Designing a nanobody against an SH3 domain-containing protein

The surface that the binder covers is a patch of strands and neighbouring loops, with a mix of polar and nonpolar side chains. It belongs to an SH3 domain-containing protein from Herbihabitans rhizosphaerae, and the sequence used here may be a single domain of that protein. Every complex is a computer model, and every binding outcome is a prediction drawn from it, not a measurement.

Target: MSAATQTREVPGVHEVAAVPRGATACYKVTTASLRIREAPNNNAKIVGFLKQGQIVRASTTVTVGFRELGPHRWSGSKFLAAVNAHC

Starting nanobody: QVQLVESGGGLVQPGGSLRLSCAASGFTFSRYLMGWFRQDPGKEREFVAALESNSDFSAYADSVKGRFTISRDNAKNTLYLQMNNPKPEDTAVYYCARERKDSDALDPPNFVYWGQGTQVTVSS

Modelled complex:
Amino acid sequence: MSAATQTREVPGVHEVAAVPRGATACYKVTTASLRIREAPNNNAKIVGFLKQGQIVRASTTVTVGFRELGPHRWSGSKFLAAVNAHC
Amino acid sequence: QVQLVESGGGLVQPGGSLRLSCAASGFTFSRYLMGWFRQDPGKEREFVAALESNSDFSAYADSVKGRFTISRDNAKNTLYLQMNNPKPEDTAVYYCARERKDSDALDPPNFVYWGQGTQVTVSS
Repeated sequence: MSAATQTREVPGVHEVAAVPRGATACYKVTTASLRIREAPNNNAKIVGFLKQGQIVRASTTVTVGFRELGPHRWSGSKFLAAVNAHC
Repeated sequence: QVQLVESGGGLVQPGGSLRLSCAASGFTFSRYLMGWFRQDPGKEREFVAALESNSDFSAYADSVKGRFTISRDNAKNTLYLQMNNPKPEDTAVYYCARERKDSDALDPPNFVYWGQGTQVTVSS
């Protein structure tokens, strides 16, 4: 249930691959304040913060301990817990 | 060597106010996230508030939001906690703490330097 809808088409079975590999999924912030940095490292400029309980879309791939939230927006992965929620 | 010295604690009545100070030395104060924690005897230290080096980003424990304000004066190497409308449950030893340099989040293990604490007692 990565997406709200699922397409079924078929002469044969199709779908399993019809949902693009989720480059992203929804995550819940598990610390009081989680930095957003412009690059995936702790020396990069801080460009914002996420609050505890906030649900955000982020990469399913972890890059050197970070998930990408968008262009030049990265947060540490250990404080992002996958959730089955809409974002 | 890093030193953090808290002051300003004492007895305060509910509904009053108190301002805590933390004098910092031995490091470039303006480059570090600083925080306040508190602890009752026999319990783990509890996060209270933190302020990023640029003063634009702060975080508060839910129990103190709207009542406590963290601030800093980088020219004086001093961190502050303004405690308005304190409640008896705010009674604790309050600690100033400095985060390690390469942290990604507010997480108690990321605070590696601590002061000796200042007692705040809220009475009726």

Residues are numbered sequentially along each chain, not by an antibody scheme. CDR1, CDR2 and CDR3 are the nanobody's variable loops. Each trial edits the running best, at first the starting design, which has no reliably modelled position on the target.

1. What happens with valine in place of Ala105, in the binder's CDR3? Without a dependable starting complex, the alanine has no contacts we can name. The variant scores below the starting design and is dropped. Its position is also uncertain, so we cannot say why the larger, branched side chain fares worse.

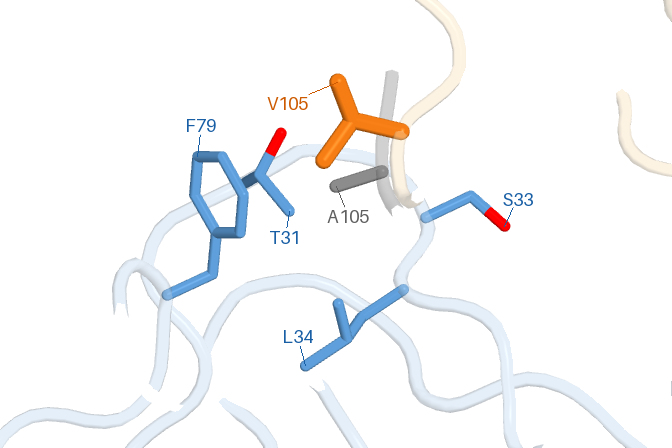
Valine in place of Ala105 is shown with the old side chain gray, the new one orange, and target Thr31, Ser33, Leu34 and Phe79 blue. Here and below, any dashes link polar atoms that lie close in one sampled model; the discussion ignores those that don't recur across predictions.

2. How about glycine in place of Asp107, further along CDR3? This aspartate's partners are equally unknown. Computed binding goes down, and the starting design stays. Glycine removes a charge and loosens the backbone, but there is still no reliable complex to show whether either matters.

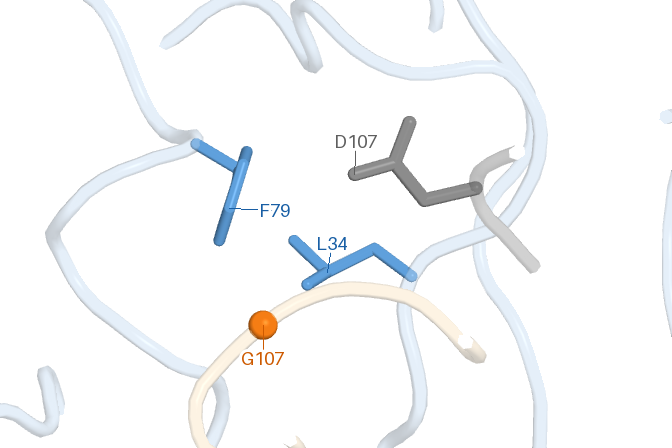
Glycine in place of Asp107 is shown near target Leu34 and Phe79, with the old binder laid onto the new pose.

3. What does asparagine in place of Asp102 do? Again, the old CDR3 residue has no contacts we can trust. The design scores above the start and becomes the running best. It now has a well-defined pose, in which Asn102 rests against target Asn42, makes a backbone hydrogen bond to it, and hydrogen-bonds to target Asn43. A neutral amide can both donate and accept hydrogen bonds, which probably suits these asparagines better than a carboxylate does.

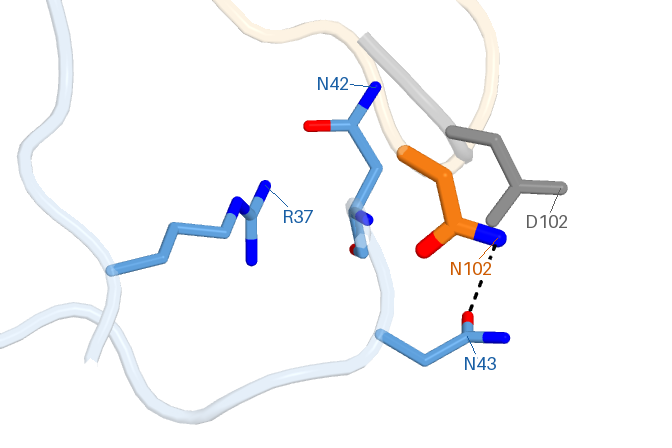
Asparagine in place of Asp102 is shown with target Arg37, Asn42 and Asn43.

4. What follows from isoleucine in place of Glu52, in CDR2? The glutamate forms a salt bridge with target Arg35 and lies against target Phe49. Computed binding falls sharply, and the edit is discarded. The model no longer places the binder reliably. Isoleucine could offer the phenylalanine a greasy surface, but it cannot pair with the arginine, and that is the likely cost.

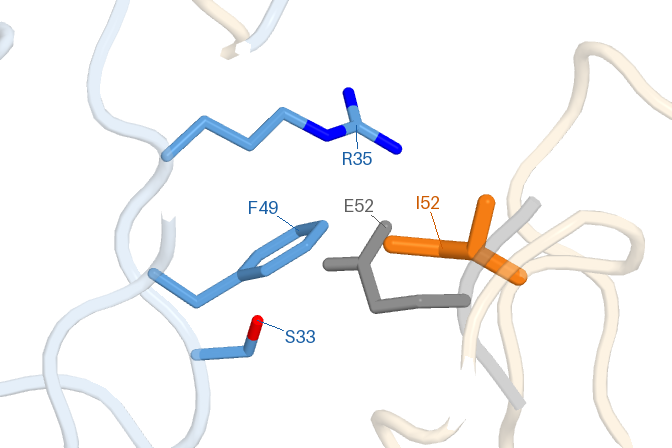
Isoleucine in place of Glu52 is laid onto the earlier pose, beside target Ser33, Arg35 and Phe49.

5. What do we expect of glycine in place of Leu106? This CDR3 leucine sits against target Ala32 and Ser33, with a backbone hydrogen bond to Thr31 and a backbone-to-backbone one with Ser33. The variant scores far below the running best and is set aside. No dependable pose remains. Glycine keeps the backbone groups, but losing the side chain probably removes packing and leaves the loop too flexible to hold them in line.

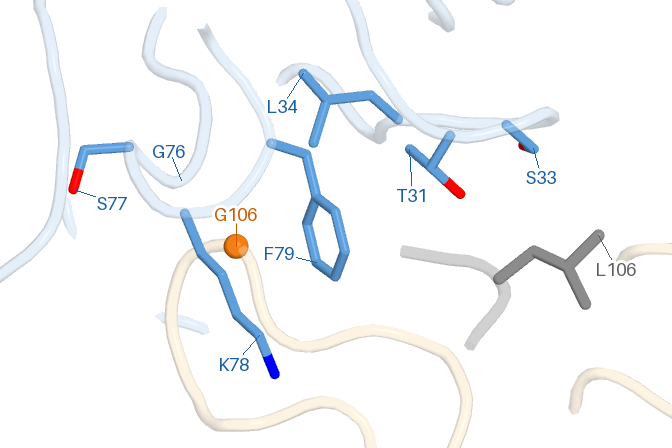
Glycine in place of Leu106 is laid onto the earlier pose, among target residues including Thr31, Ser33, Leu34 and Phe79.

6. What about two edits together, serine in place of Asn102 and glutamine in place of Asp107? Asn102 engages target Asn42 and Asn43, while Asp107 makes a salt bridge with target Lys78 and touches Phe79. Computed binding goes down, so neither edit is kept. The pose becomes uncertain. Serine may be too short and glutamine lacks the charge, but this trial cannot divide the blame.

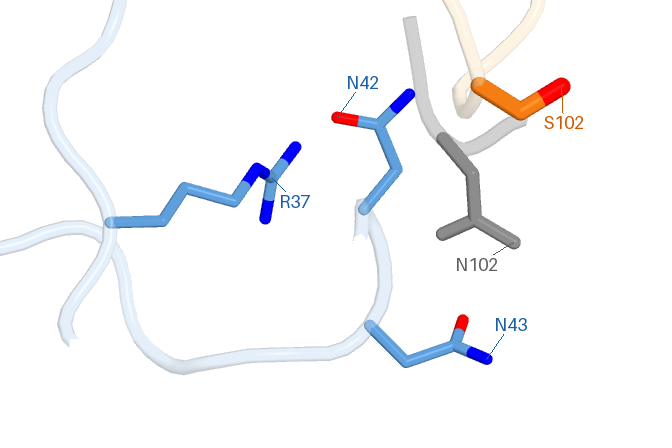
Serine in place of Asn102 is laid onto the earlier pose, near target Arg37, Asn42 and Asn43.

7. How does the design respond to tyrosine in place of Glu99? This CDR3 glutamate is another salt-bridge partner of target Arg35. The result scores well below the running best, which stands. With no trustworthy complex to inspect, we can only infer that a bulky, neutral ring is a poor substitute for the charge pair.

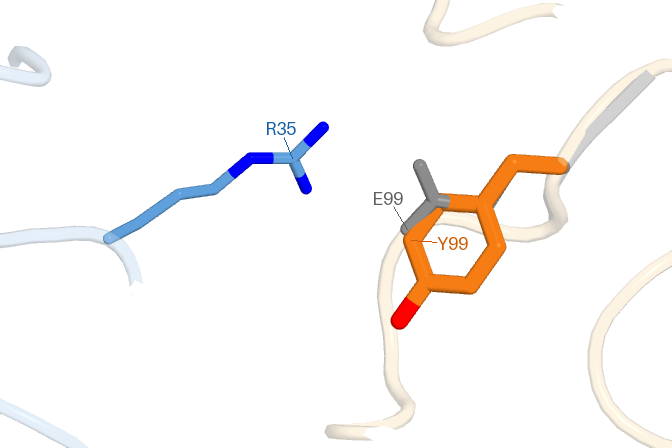
Tyrosine in place of Glu99 is laid onto the earlier pose, next to target Arg35.

8. And aspartate in place of Ser103? This CDR3 serine makes backbone hydrogen bonds to target Arg35 and Arg37. Computed binding drops steeply, and the serine stays. The binder loses its defined placement. An acid near two arginines may sound attractive, but the existing bonds involve backbone, and a different side chain may disturb the loop shape they require.

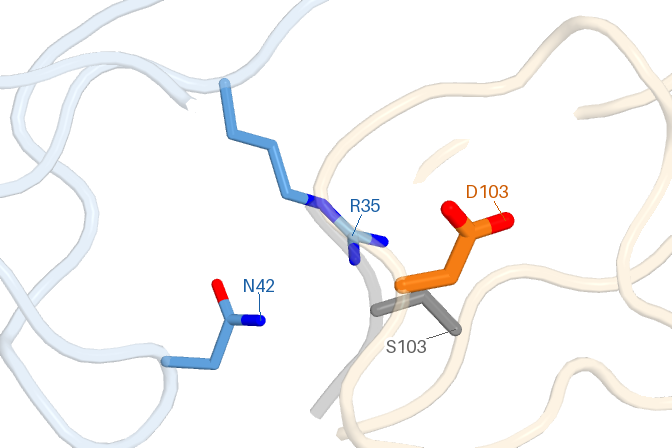
Aspartate in place of Ser103 is laid onto the earlier pose, with target Arg35 and Asn42.

9. What happens with tyrosine in place of Ser103? The same backbone bonds to target Arg35 and Arg37 are involved. This variant scores far below the running best and is not kept. Its pose is unreliable too. Since an acid and an aromatic both do badly, the position probably has little room for anything larger than serine.

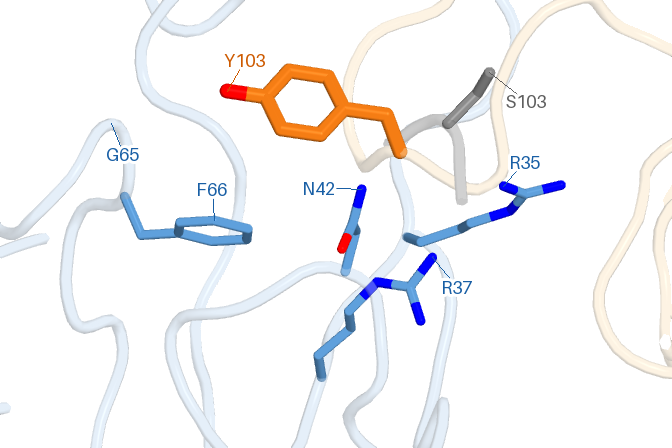
Tyrosine in place of Ser103 is shown with target Arg35, Arg37, Asn42, Gly65 and Phe66.

10. Back in CDR2, what does tyrosine in place of Glu52 do? Recall that the glutamate pairs with target Arg35 and touches Phe49. Computed binding goes down, though less than with isoleucine, and the glutamate is retained. The complex is again uncertain. A ring might partly compensate by lying against either target residue, but neither replacement supplies a negative charge.

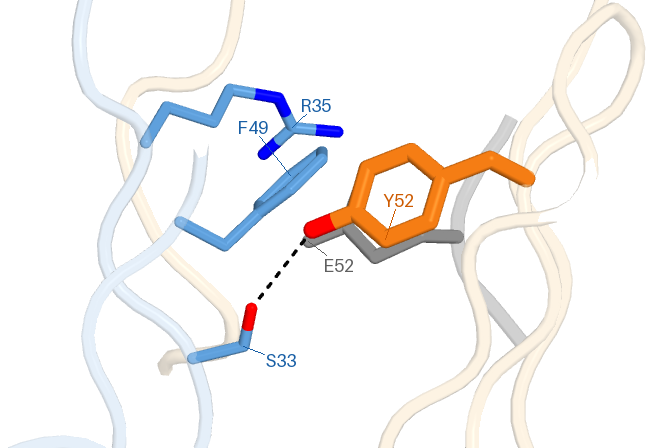
Tyrosine in place of Glu52 is shown with target Ser33, Arg35 and Phe49.

11. What comes of arginine in place of Glu99 together with glycine in place of Ser103? Glu99 has its salt bridge to target Arg35, and Ser103 its backbone bonds to Arg35 and Arg37. The pair scores far below the running best, and both edits are dropped. The model finds no secure pose. The new arginine could repel target Arg35 and the glycine could slacken the loop, but neither edit is tested alone.

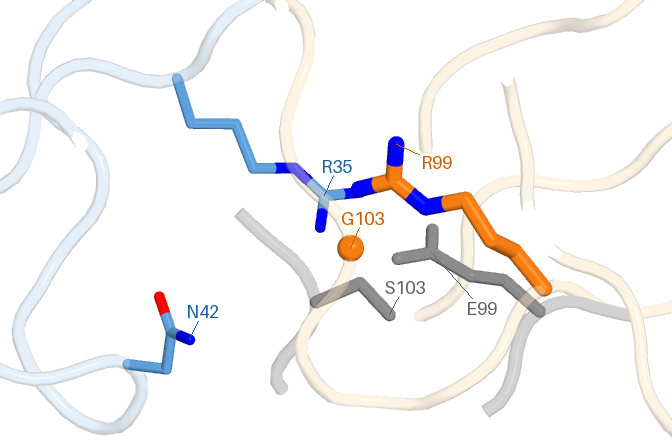
Glycine in place of Ser103 and arginine in place of Glu99 are laid onto the earlier pose, near target Arg35 and Asn42.

12. How does serine in place of Ala105 fare? In the running best, this alanine nestles against target Thr31, Leu34 and Phe79. Computed binding declines, so the alanine remains. The variant's placement is uncertain. A hydroxyl probably sits badly in this mostly nonpolar spot, and the earlier valine result, though from the unplaced starting design, hints that space is tight as well.

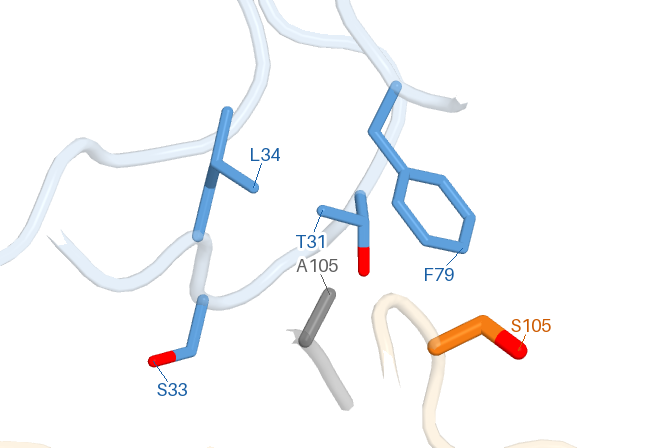
Serine in place of Ala105 is laid onto the earlier pose, among target Thr31, Ser33, Leu34 and Phe79.

13. What about leucine in place of Asn102? The asparagine hydrogen-bonds to target Asn43 and meets Asn42 through packing and a backbone bond. The design scores below the running best and is discarded. No reliable contacts can be read from it. Leucine is similar in size but its side chain cannot hydrogen-bond, which suggests that the amide matters, beyond simply being uncharged.

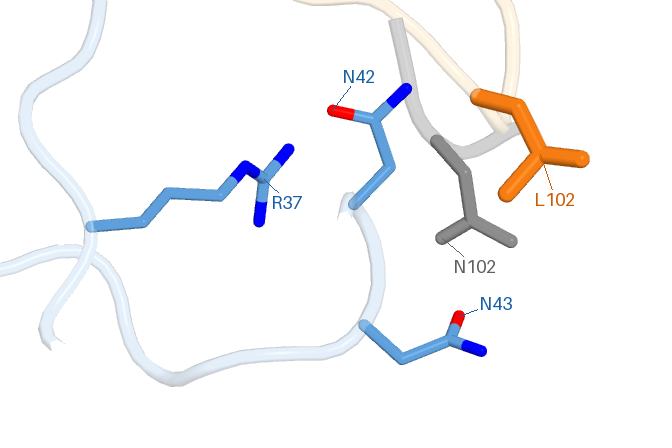
Leucine in place of Asn102 is shown with target Arg37, Asn42 and Asn43.

14. What follows from tyrosine in place of Leu106? The leucine lies along target Ala32 and Ser33, with backbone bonds to Thr31 and Ser33. Computed binding goes down a long way, and the leucine stays. The pose is no longer dependable. Taken with the glycine result, this suggests a need for a medium-sized side chain, since a large ring may push the backbones apart.

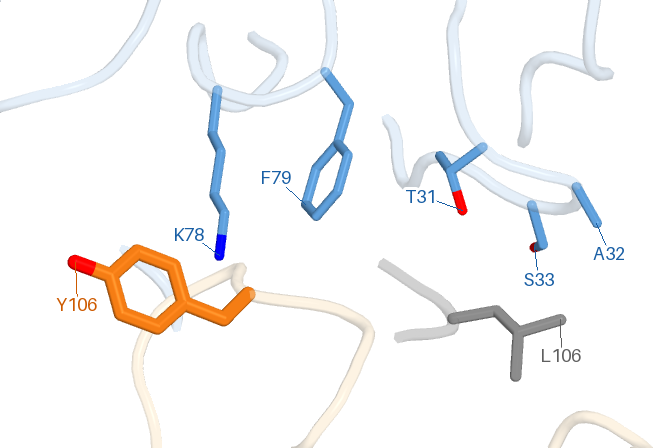
Tyrosine in place of Leu106 is laid onto the earlier pose, with target Thr31, Ala32, Ser33, Lys78 and Phe79.

15. What do methionine in place of Leu33 and asparagine in place of Asp104 do together? The binder's Leu33, in CDR1, only grazes target Arg35. Asp104, in CDR3, makes a backbone-to-backbone hydrogen bond with Arg35 and touches target Phe79. The pair scores far above the running best and takes its place. Met33 still only grazes Arg35. Asn104 keeps the backbone bond, adds hydrogen bonds to target Arg37 and Asn42, and now leans on Phe66 instead of Phe79. Meanwhile, binder Asn102 loses its backbone bond to target Asn42, and binder Ala105 its contact with target Thr31. The new bonds make Asn104 a plausible source of the gain, but no variant separates the two edits.

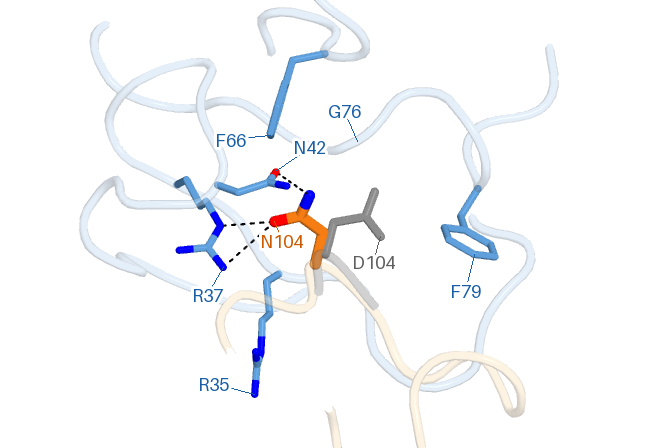
Asparagine in place of Asp104 is shown with target residues including Arg35, Arg37, Asn42, Phe66 and Phe79.

16. What happens with methionine in place of Ala59? This CDR2 alanine just brushes target Ala32. Computed binding falls heavily, and the edit is not carried forward. The binder can no longer be placed with confidence. So light a contact does little to explain the loss, though the longer side chain may crowd the target or the binder's own loops.

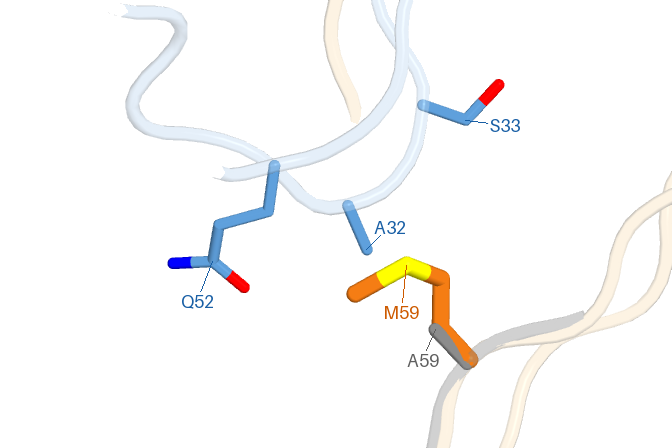
Methionine in place of Ala59 is laid onto the earlier pose, near target Ala32, Ser33 and Gln52.

17. How about threonine in place of Asp107? The aspartate pairs with target Lys78 and rests on Phe79. The variant scores far below the running best, so the aspartate stays. Thr107 still touches Phe79, but the salt bridge is gone and the binder shifts, with its Ala105 gaining target Thr31 and losing Leu34. The charge pair probably anchors this end of the loop, consistent with the declines in the trials with glycine and glutamine here.

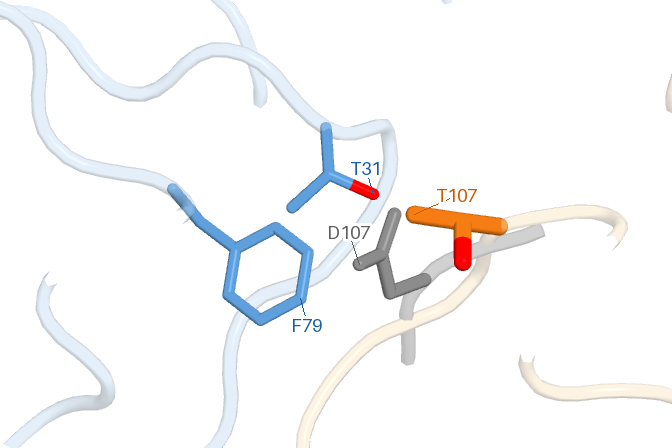
Threonine in place of Asp107 is shown near target Thr31 and Phe79, with the old binder laid onto the new pose.

18. What does leucine in place of Asn54 do? This CDR2 asparagine makes only glancing contact with target Phe49. Computed binding goes up, and the variant becomes the running best. Leu54 itself hardly touches Phe49 either, but its neighbours gain contacts: binder Ser53 hydrogen-bonds to target Arg35, and binder Ser55 settles against Phe49. The benefit therefore seems indirect, perhaps through a small adjustment of the loop.

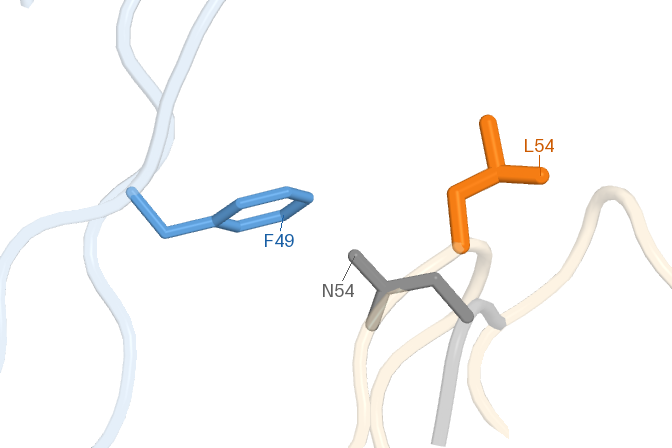
Leucine in place of Asn54 is shown beside target Phe49.

The design from trial 18 is the best overall. It carries methionine in place of Leu33, leucine in place of Asn54, and asparagine in place of both Asp102 and Asp104. It scores far above the start, and its predicted interface is well defined.

Final nanobody: QVQLVESGGGLVQPGGSLRLSCAASGFTFSRYMMGWFRQDPGKEREFVAALESLSDFSAYADSVKGRFTISRDNAKNTLYLQMNNPKPEDTAVYYCARERKNSNALDPPNFVYWGQGTQVTVSS

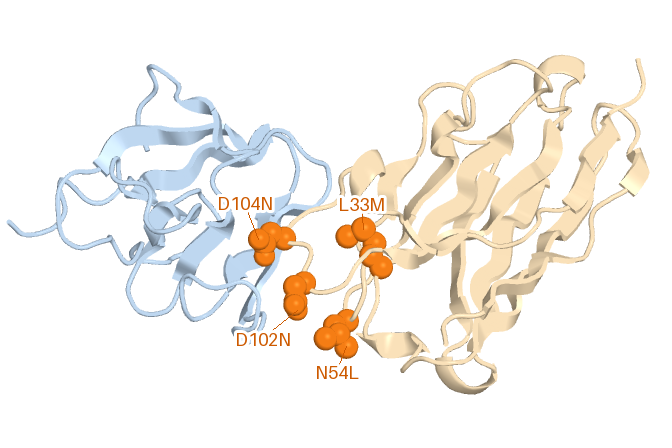
The final complex is shown with the target pale blue, the binder pale orange, and the side chains that differ from the start as orange spheres.

So what does this target want from a binder? The predictions favor acids at binder positions 52 and 99 to pair with target Arg35, and at 107 to pair with target Lys78. Between them, CDR3 lies along the target through backbone hydrogen bonds from Ser103, Asn104 and Leu106. The favored side chains there are a small serine at 103, a small nonpolar alanine at 105 against target Leu34 and Phe79, and a medium-sized leucine at 106. Neutral amides at 102 and 104 appear to suit target Asn42, Asn43 and Arg37, although the evidence for 104 is shared with Met33.

In CDR2, the predictions favor leucine at 54, with Ser53 reaching target Arg35 and Ser55 touching Phe49. Binder Phe57, never edited, covers target Ser33, Phe49, Leu50 and Lys51 in the final model. The changes to avoid, by these predictions, are removing any of the three paired acids, adding bulk at 59, 103, 105 or 106, putting a hydroxyl at 105 or glycine at 106, and assuming that every position near an arginine wants a negative charge.